# A nanobody interface on a DUF3297 domain

A phenylalanine projects from a helix of the DUF3297 domain-containing protein from Malikia, close to a patch of leucine, isoleucine and valine side chains. This hydrophobic surface and its bordering loops are the target of a 124-residue nanobody.

Target sequence: MSDNRPALPDHLSIDPRSPHHVAAVFEHDIGILFNGKDRSDVCEYCISEGWVKVPAGKTVDRKGFPLLIKLKGQVEVFYR

Starting nanobody: QVQLVESGGGLVQTGDSLRLSCAASGRDSFILNMGWFRQAPGKERELVAAIKWGSKRAYYADFAKGRFTISRDNAKNMLYLRMSSLKPEDTAVYYCAASFGISPRGIHDDVHYWGQGTQVTVSS

This is the structural model for those sequences.
Amino acid sequence: MSDNRPALPDHLSIDPRSPHHVAAVFEHDIGILFNGKDRSDVCEYCISEGWVKVPAGKTVDRKGFPLLIKLKGQVEVFYR
Amino acid sequence: QVQLVESGGGLVQTGDSLRLSCAASGRDSFILNMGWFRQAPGKERELVAAIKWGSKRAYYADFAKGRFTISRDNAKNMLYLRMSSLKPEDTAVYYCAASFGISPRGIHDDVHYWGQGTQVTVSS
Repeated sequence: MSDNRPALPDHLSIDPRSPHHVAAVFEHDIGILFNGKDRSDVCEYCISEGWVKVPAGKTVDRKGFPLLIKLKGQVEVFYR
Repeated sequence: QVQLVESGGGLVQTGDSLRLSCAASGRDSFILNMGWFRQAPGKERELVAAIKWGSKRAYYADFAKGRFTISRDNAKNMLYLRMSSLKPEDTAVYYCAASFGISPRGIHDDVHYWGQGTQVTVSS
């Protein structure tokens, strides 16, 4: 049985209210390289625009969402 | 705001089983990676087990393989750790942990929420 995991989108967010949230991909082990380095803290990425958003420390807002900062660079995504 | 509350710790004897529970409140439709850590006196906090959203795949530290089982009930917002064949070396404070991130590997590096901990003491 082949494993036909859905294609990873160009833009993906963990926020289910975002238009860039694609719930089906989160069932799988997603890997992200930022400037060639594996990062485990990415909460949103865009490959074509070349950025990731990562938590700004351990701070969260009053709804429990991490406060994010944008880092510009090369983004590659894959399933492990 | 997400709060994690552990329960189920206590004093048990070598060879006993124990189930730890973690209630997650304030958690919504976010995808969280969750896990259990432990810290024995004088030692650094270490990952015990972690589970991806959906409860399909779990990671276990070598000392936990074959003895501990992590599970998750998304409907109840509960995380569990069933510990069997307990040894004095398992004596520690056990912490529930959660992280945000697209990658489930974030629980290893980027814990965002910690519980207060529950003491497990295993006597000889």

Residues are numbered sequentially along each chain, not by an antibody scheme. All structures and binding effects here are model predictions, and experiments might show otherwise.

At the outset, the nanobody's CDR3 loop places I102 against that phenylalanine, target F26, and its neighbours. CDR1 reaches target P16 and F65, while CDR2 meets target D29. Each round makes substitutions in the best design so far, always on the nanobody side.

## The rim of the hydrophobic patch

The opening round combines F30Y + K56G + D109S. In CDR1, F30 rests against target P16 and F65; K56 in CDR2 has no lasting contact, and D109 in CDR3 hydrogen-bonds to target S40. In this model, the combination appears to leave the nanobody worse at binding, and it is dropped. Y30 gains hydrogen bonds to the backbone of target G64 and F65, G56 remains free, and S109 loses the bond to S40. That loss may outweigh the gains, but the effects cannot be separated.

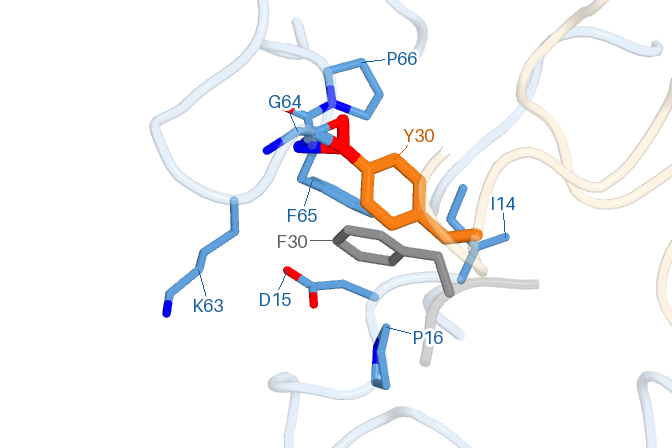
F30Y beside target P16, G64 and F65, with the old side chain gray, the new one orange and target residues blue. Each close-up shows one of several predicted models, with close polar atoms joined by dashes; some don't hold up in repeat predictions, and the text doesn't count them.

Next, F100G removes a CDR3 ring that lies against target I14 and P66. The predicted consequence is impaired binding, so F100 stays. Glycine only grazes target S40, and the nanobody shifts position, losing the hydrogen bond from its S103 to the backbone of target I30. The ring probably both covers nonpolar surface and steadies the loop.

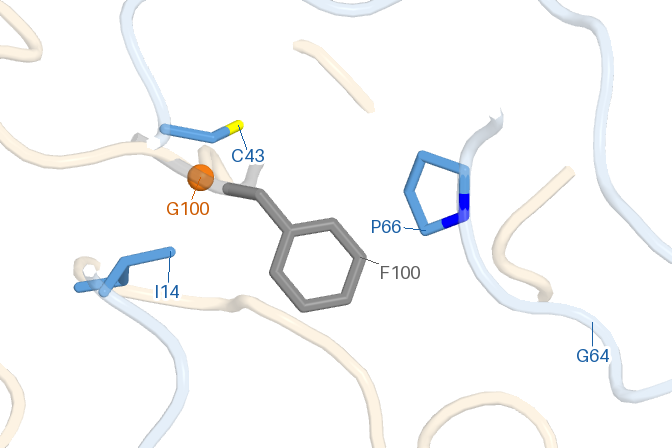
F100G with target I14, C43, G64 and P66.

## The acidic edge and the flanks of CDR3

K52R replaces a CDR2 lysine that forms a salt bridge with target D29. The variant shows better predicted binding and becomes the best design so far. Arginine merely brushes target F26, H28 and D29, so the contacts do not explain the gain.

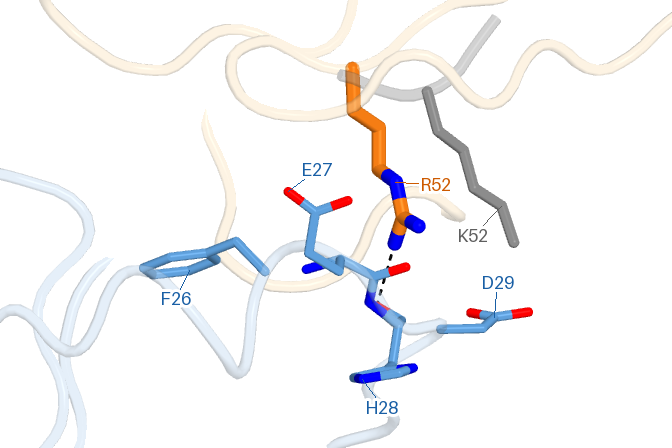
K52R near target F26, H28 and D29.

The following round makes R57L + D110S + H112M. At this stage neither R57 in CDR2 nor D110 in CDR3 has a persistent partner, while H112 makes a backbone hydrogen bond with target K58. This form is computed to outperform the best design so far, and all three substitutions are kept. L57 settles against target H28 and D29, S110 against target D41, and M112 against target K58 and P66; nanobody V111 gains a backbone bond to K58. Added packing and less negative charge near D41 are both plausible contributors.

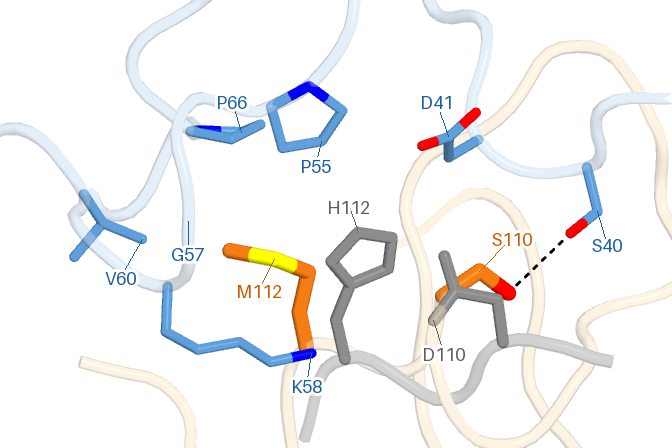
H112M and D110S among target S40, D41, K58 and P66.

In L32M + G101W + G106L, the CDR1 leucine being replaced touches target I14. Of the CDR3 glycines, G101 skims target I14, S40, V42 and C43, and G106 skims S40. The model suggests that the set weakens binding, and it is discarded. M32 extends to target F26, W101 lies along target S40, D41, C43 and P55 with a hydrogen bond to the S40 backbone, and L106 finds no partner. However, nanobody F100 leaves target I14 and M112 leaves target K58, so the added bulk may displace existing packing.

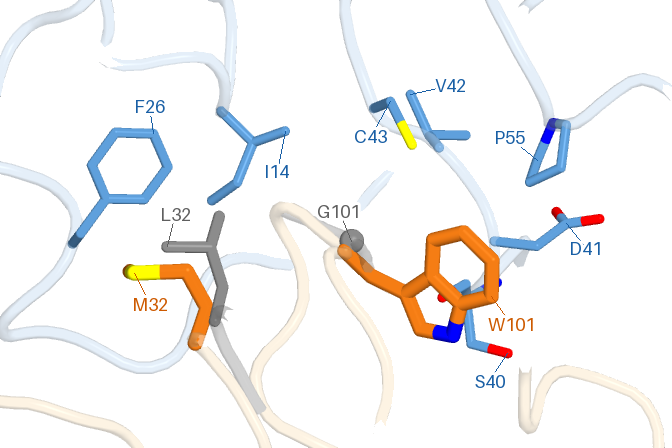
G101W and L32M with target I14, F26, S40, D41, C43 and P55.

F100L + I107M alters the ring on target I14 and P66, together with a CDR3 isoleucine in faint contact with target S40. Impaired binding is predicted, and neither is retained. L100 reaches only P66, while M107 has no regular contact. As with glycine, the replacement at position 100 seems to cover less of the surface that phenylalanine spans, although I107M may share the cost.

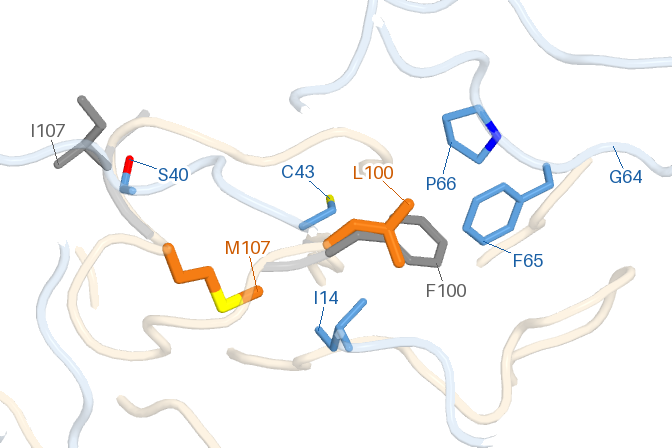
F100L and I107M with target I14, S40, F65 and P66.

## Around target I14 and H28

L32Y puts an aromatic side chain where leucine meets target I14. The variant shows poorer modelled binding and is set aside. Tyrosine makes no sustained contact, and nanobody F100 also loses I14. The space probably suits a compact aliphatic group better than a large, polar-tipped ring.

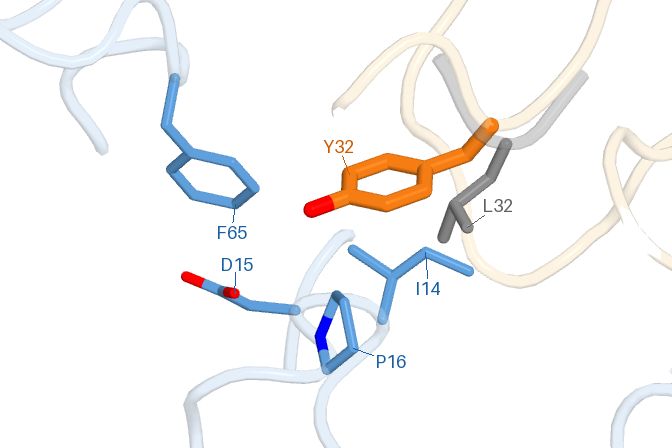
L32Y near target I14, P16 and F65.

L57Q exchanges the leucine lying on target H28 and D29 for a polar residue of similar size. This form is predicted to perform worse than the best design so far, so leucine remains. Glutamine gives up both contacts and only glances off target E27. Despite the acidic surroundings, the position appears to benefit from nonpolar packing.

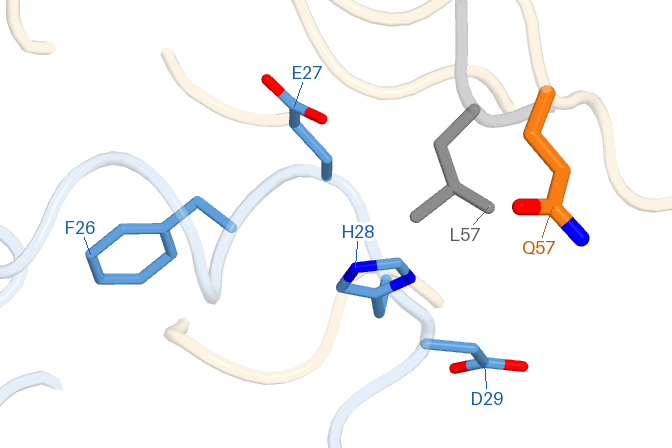
L57Q beside target E27, H28 and D29.

L57I + R105K + Y113R revisits that leucine and changes two CDR3 residues. R105 now forms a salt bridge with target D29, though it lies near the like-charged target R80, and Y113 hydrogen-bonds to the backbone of target G64. In the model, the trio appears to reduce binding and is not adopted. I57 keeps H28 but loses D29, K105 pairs with target D38 instead while staying near R80, and R113 loses the G64 bond. Any of these changes could be responsible.

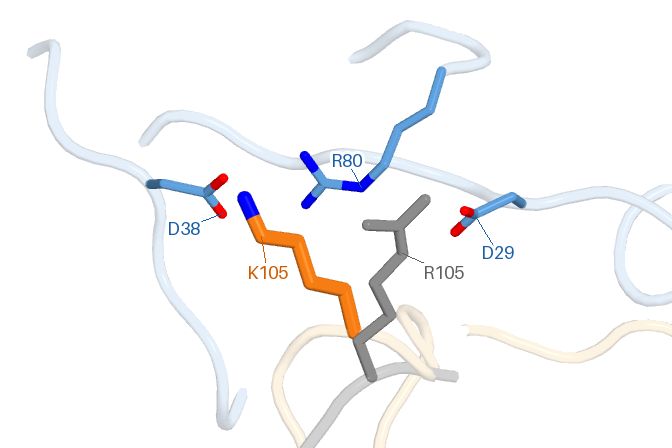
R105K among target D29, D38 and R80.

## The central pocket and its neighbouring loops

I102L + V111I makes two conservative substitutions in CDR3. I102 nestles among target L12, I14, F26, I30, I32, V42, C43, E44 and Y45, with a backbone-to-backbone hydrogen bond to V42; V111 makes its backbone bond with target K58. What follows is a large predicted impairment, and the pair is rejected. Both backbone bonds survive, but L102 loses target I30, C43 and E44. Leucine branches one carbon further out than isoleucine, so a poorer fit is the likeliest cause, though V111I is not tested separately.

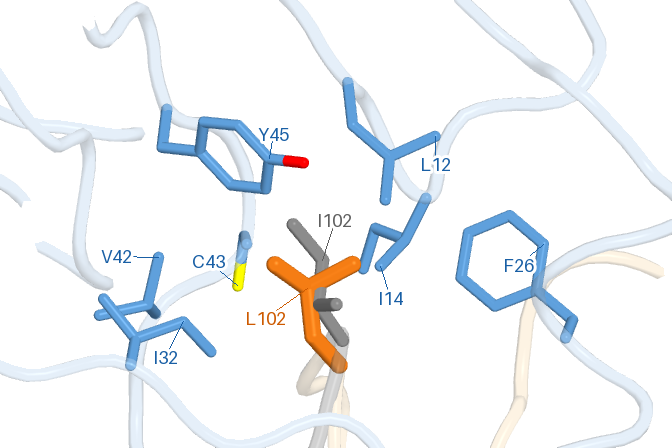
I102L surrounded by target L12, I14, F26, I32, V42 and Y45.

L32I + I107T changes the leucine on target I14 and the isoleucine that grazes target S40. The variant shows better predicted binding and is carried forward. Nanobody I32 preserves the I14 contact, although F100 loses its own, and T107 hydrogen-bonds to S40. Nanobody F30 also gains target P16 and R17. A hydroxyl plausibly suits the neighbouring serine better than a hydrocarbon does, but neither substitution can take sole credit.

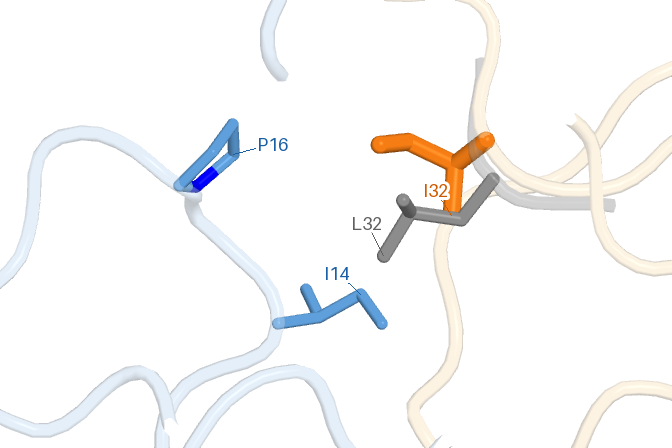
L32I beside target I14 and P16.

Next comes F30P + G106L + H108D. F30 lies against target P16, R17, K63 and F65, with a backbone bond to K63; G106 scarcely reaches target S40, and H108 in CDR3 has no fixed partner. This form is computed to bind better than the best design so far and replaces it. P30 makes a smaller footprint, on target G64 and F65, while L106 and D108 add no firm contact. Nanobody S103 now rests on S40. The contacts offer little explanation, though proline may stiffen CDR1 in a useful shape.

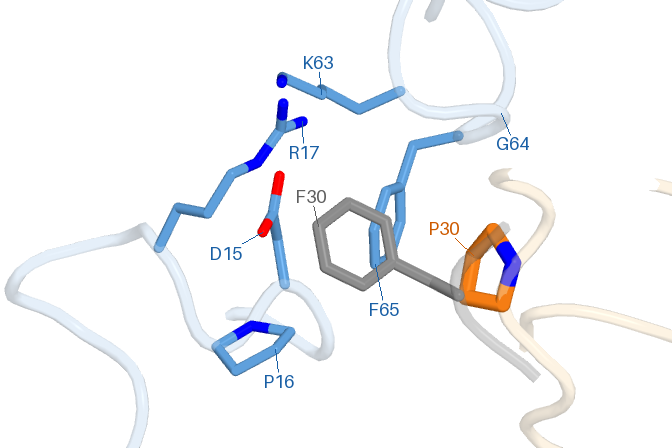
F30P with target P16, R17, K63, G64 and F65.

## The outer contacts

L57I + M112H replaces the leucine on target H28 and D29 and restores histidine where methionine touches target P55, K58 and P66. The model indicates that the pair leaves binding weaker, so it is abandoned. I57 trades D29 for target E27, and H112 hydrogen-bonds to the K58 backbone but loses P55. Leucine and methionine may each follow these surfaces more closely.

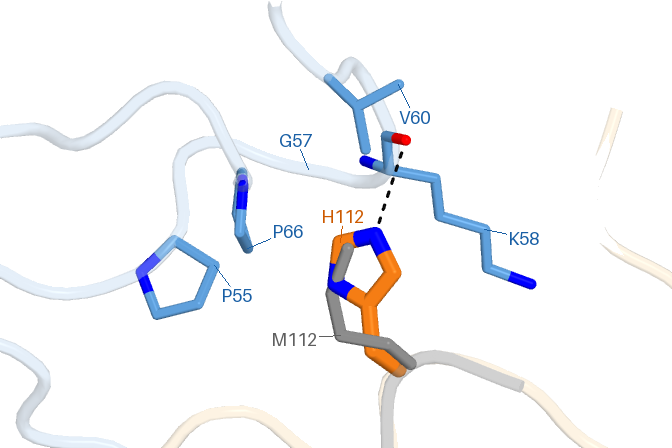
M112H near target P55, K58 and P66.

D28Y + S110N changes a CDR1 aspartate that brushes target K63, and the serine that hydrogen-bonds to target S40 and lies against S40 and D41. The expected effect is impaired binding, and both are dropped. Y28 barely reaches target G64, while N110 keeps only D41. Nanobody P30 and I32 also lose their packing, so rearrangement of CDR1 may matter as much as the missing hydrogen bond.

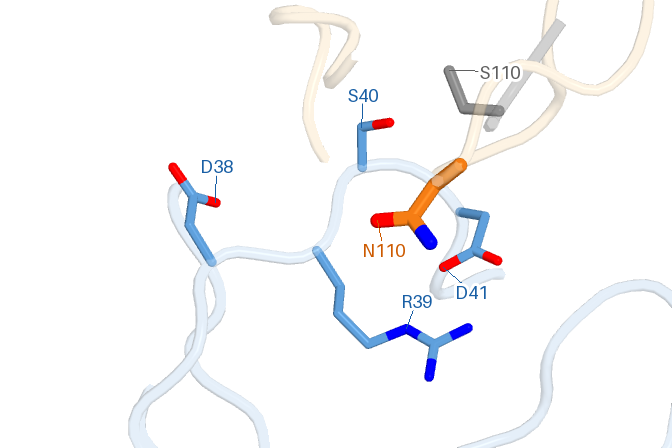
S110N beside target R39, S40 and D41.

## The hydrophobic centre and the F65 loop

S55T + F100I + I102F involves a CDR2 serine just reaching target E27, the ring now on target F65 and P66, and the isoleucine in the pocket. The variant shows far poorer predicted binding and is not kept. T55 rests on E27, and I100 loses F65. F102 retains the pocket contacts and adds target S13, but nanobody S103 and T107 lose their hydrogen bonds to target I30 and S40. The larger ring may fit only by disturbing the loop, with F100I possibly adding to the cost.

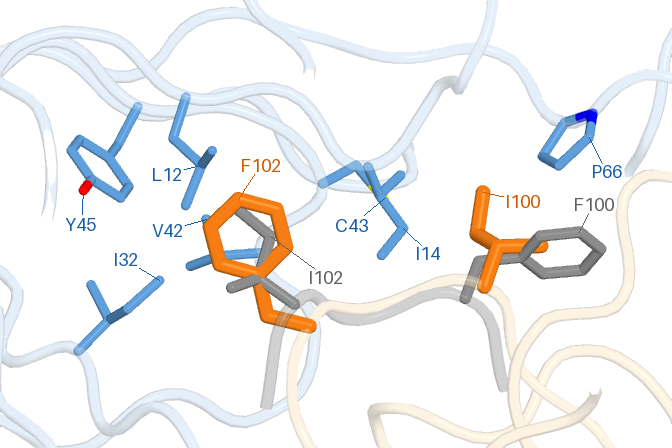
I102F and F100I with target L12, I14, I32, V42, Y45 and P66.

R52Y + F100P replaces that same F100 ring and an arginine that now lies on target F26 and hydrogen-bonds to its backbone. This form is predicted to perform far worse than the best design so far and is discarded. Y52 touches target I14 and F26 without the hydrogen bond, and P100 exchanges target F65 for C43. Nanobody P30, I32 and M112 each lose packing, suggesting a disturbance that spreads beyond the substituted sites.

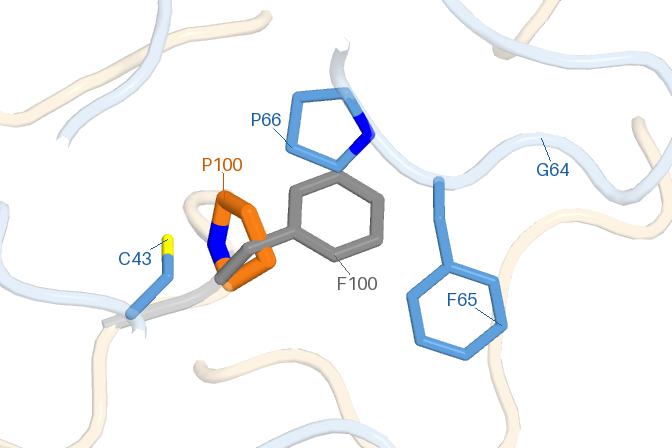
F100P with target C43, F65 and P66.

P30Q changes the proline seated on target G64 and F65. In this model, it appears to leave the nanobody worse at binding, so proline stays. Glutamine only skims target K63 and F65, and nanobody S103 no longer rests on target S40. This supports the idea that a compact, rigid residue suits this part of CDR1.

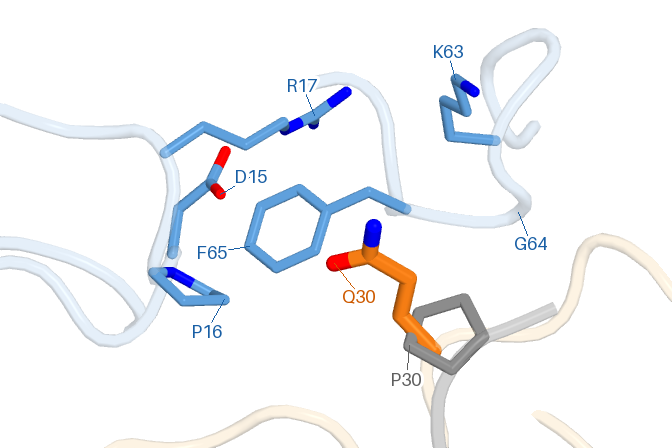
P30Q near target K63, G64 and F65.

## What the target wants from a binder

The best design overall carries F30P + L32I + K52R + R57L + G106L + I107T + H108D + D110S + H112M. It is predicted to bind far better than the starting nanobody, with a confidently modelled interface.

Final nanobody: QVQLVESGGGLVQTGDSLRLSCAASGRDSPIINMGWFRQAPGKERELVAAIRWGSKLAYYADFAKGRFTISRDNAKNMLYLRMSSLKPEDTAVYYCAASFGISPRLTDDSVMYWGQGTQVTVSS

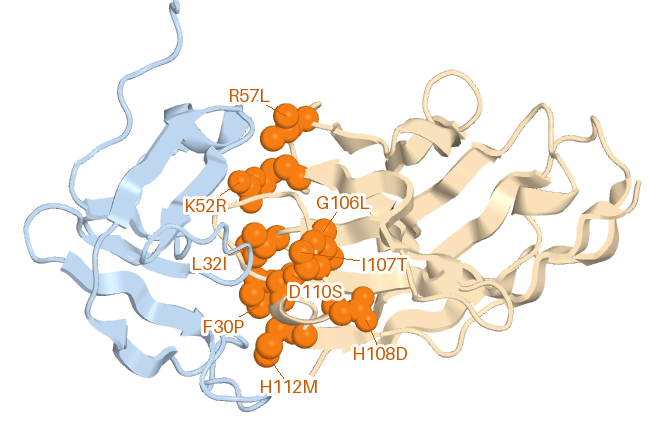
The final complex, with the target pale blue, the nanobody pale orange and side chains that differ from the start as orange spheres.

The predictions favor an interface centred on nanobody I102, filling the pocket around target I14, F26 and Y45 and pairing with the backbone of target V42. Beside it, they favor phenylalanine at position 100, over target F65 and P66. Every variant replacing either residue fares worse, although only F100G is tested alone.

Around this centre, the model prefers nonpolar side chains of particular shapes: nanobody P30 on target G64 and F65, I32 on target I14, L57 on target H28 and D29, and M112 on target P55, K58 and P66. Its preferred polar contacts are nanobody R52 to the backbone of target F26, S103 to the backbone of target I30, R105 to target D29, and the small hydroxyl residues T107 and S110 to target S40. Several of these preferences rest on combined substitutions.

The predictions argue against glutamine at positions 30 and 57, tyrosine at 32 and, less certainly, added bulk at 101 or 102. New contacts do not reliably improve modelled binding when they come at the expense of established ones.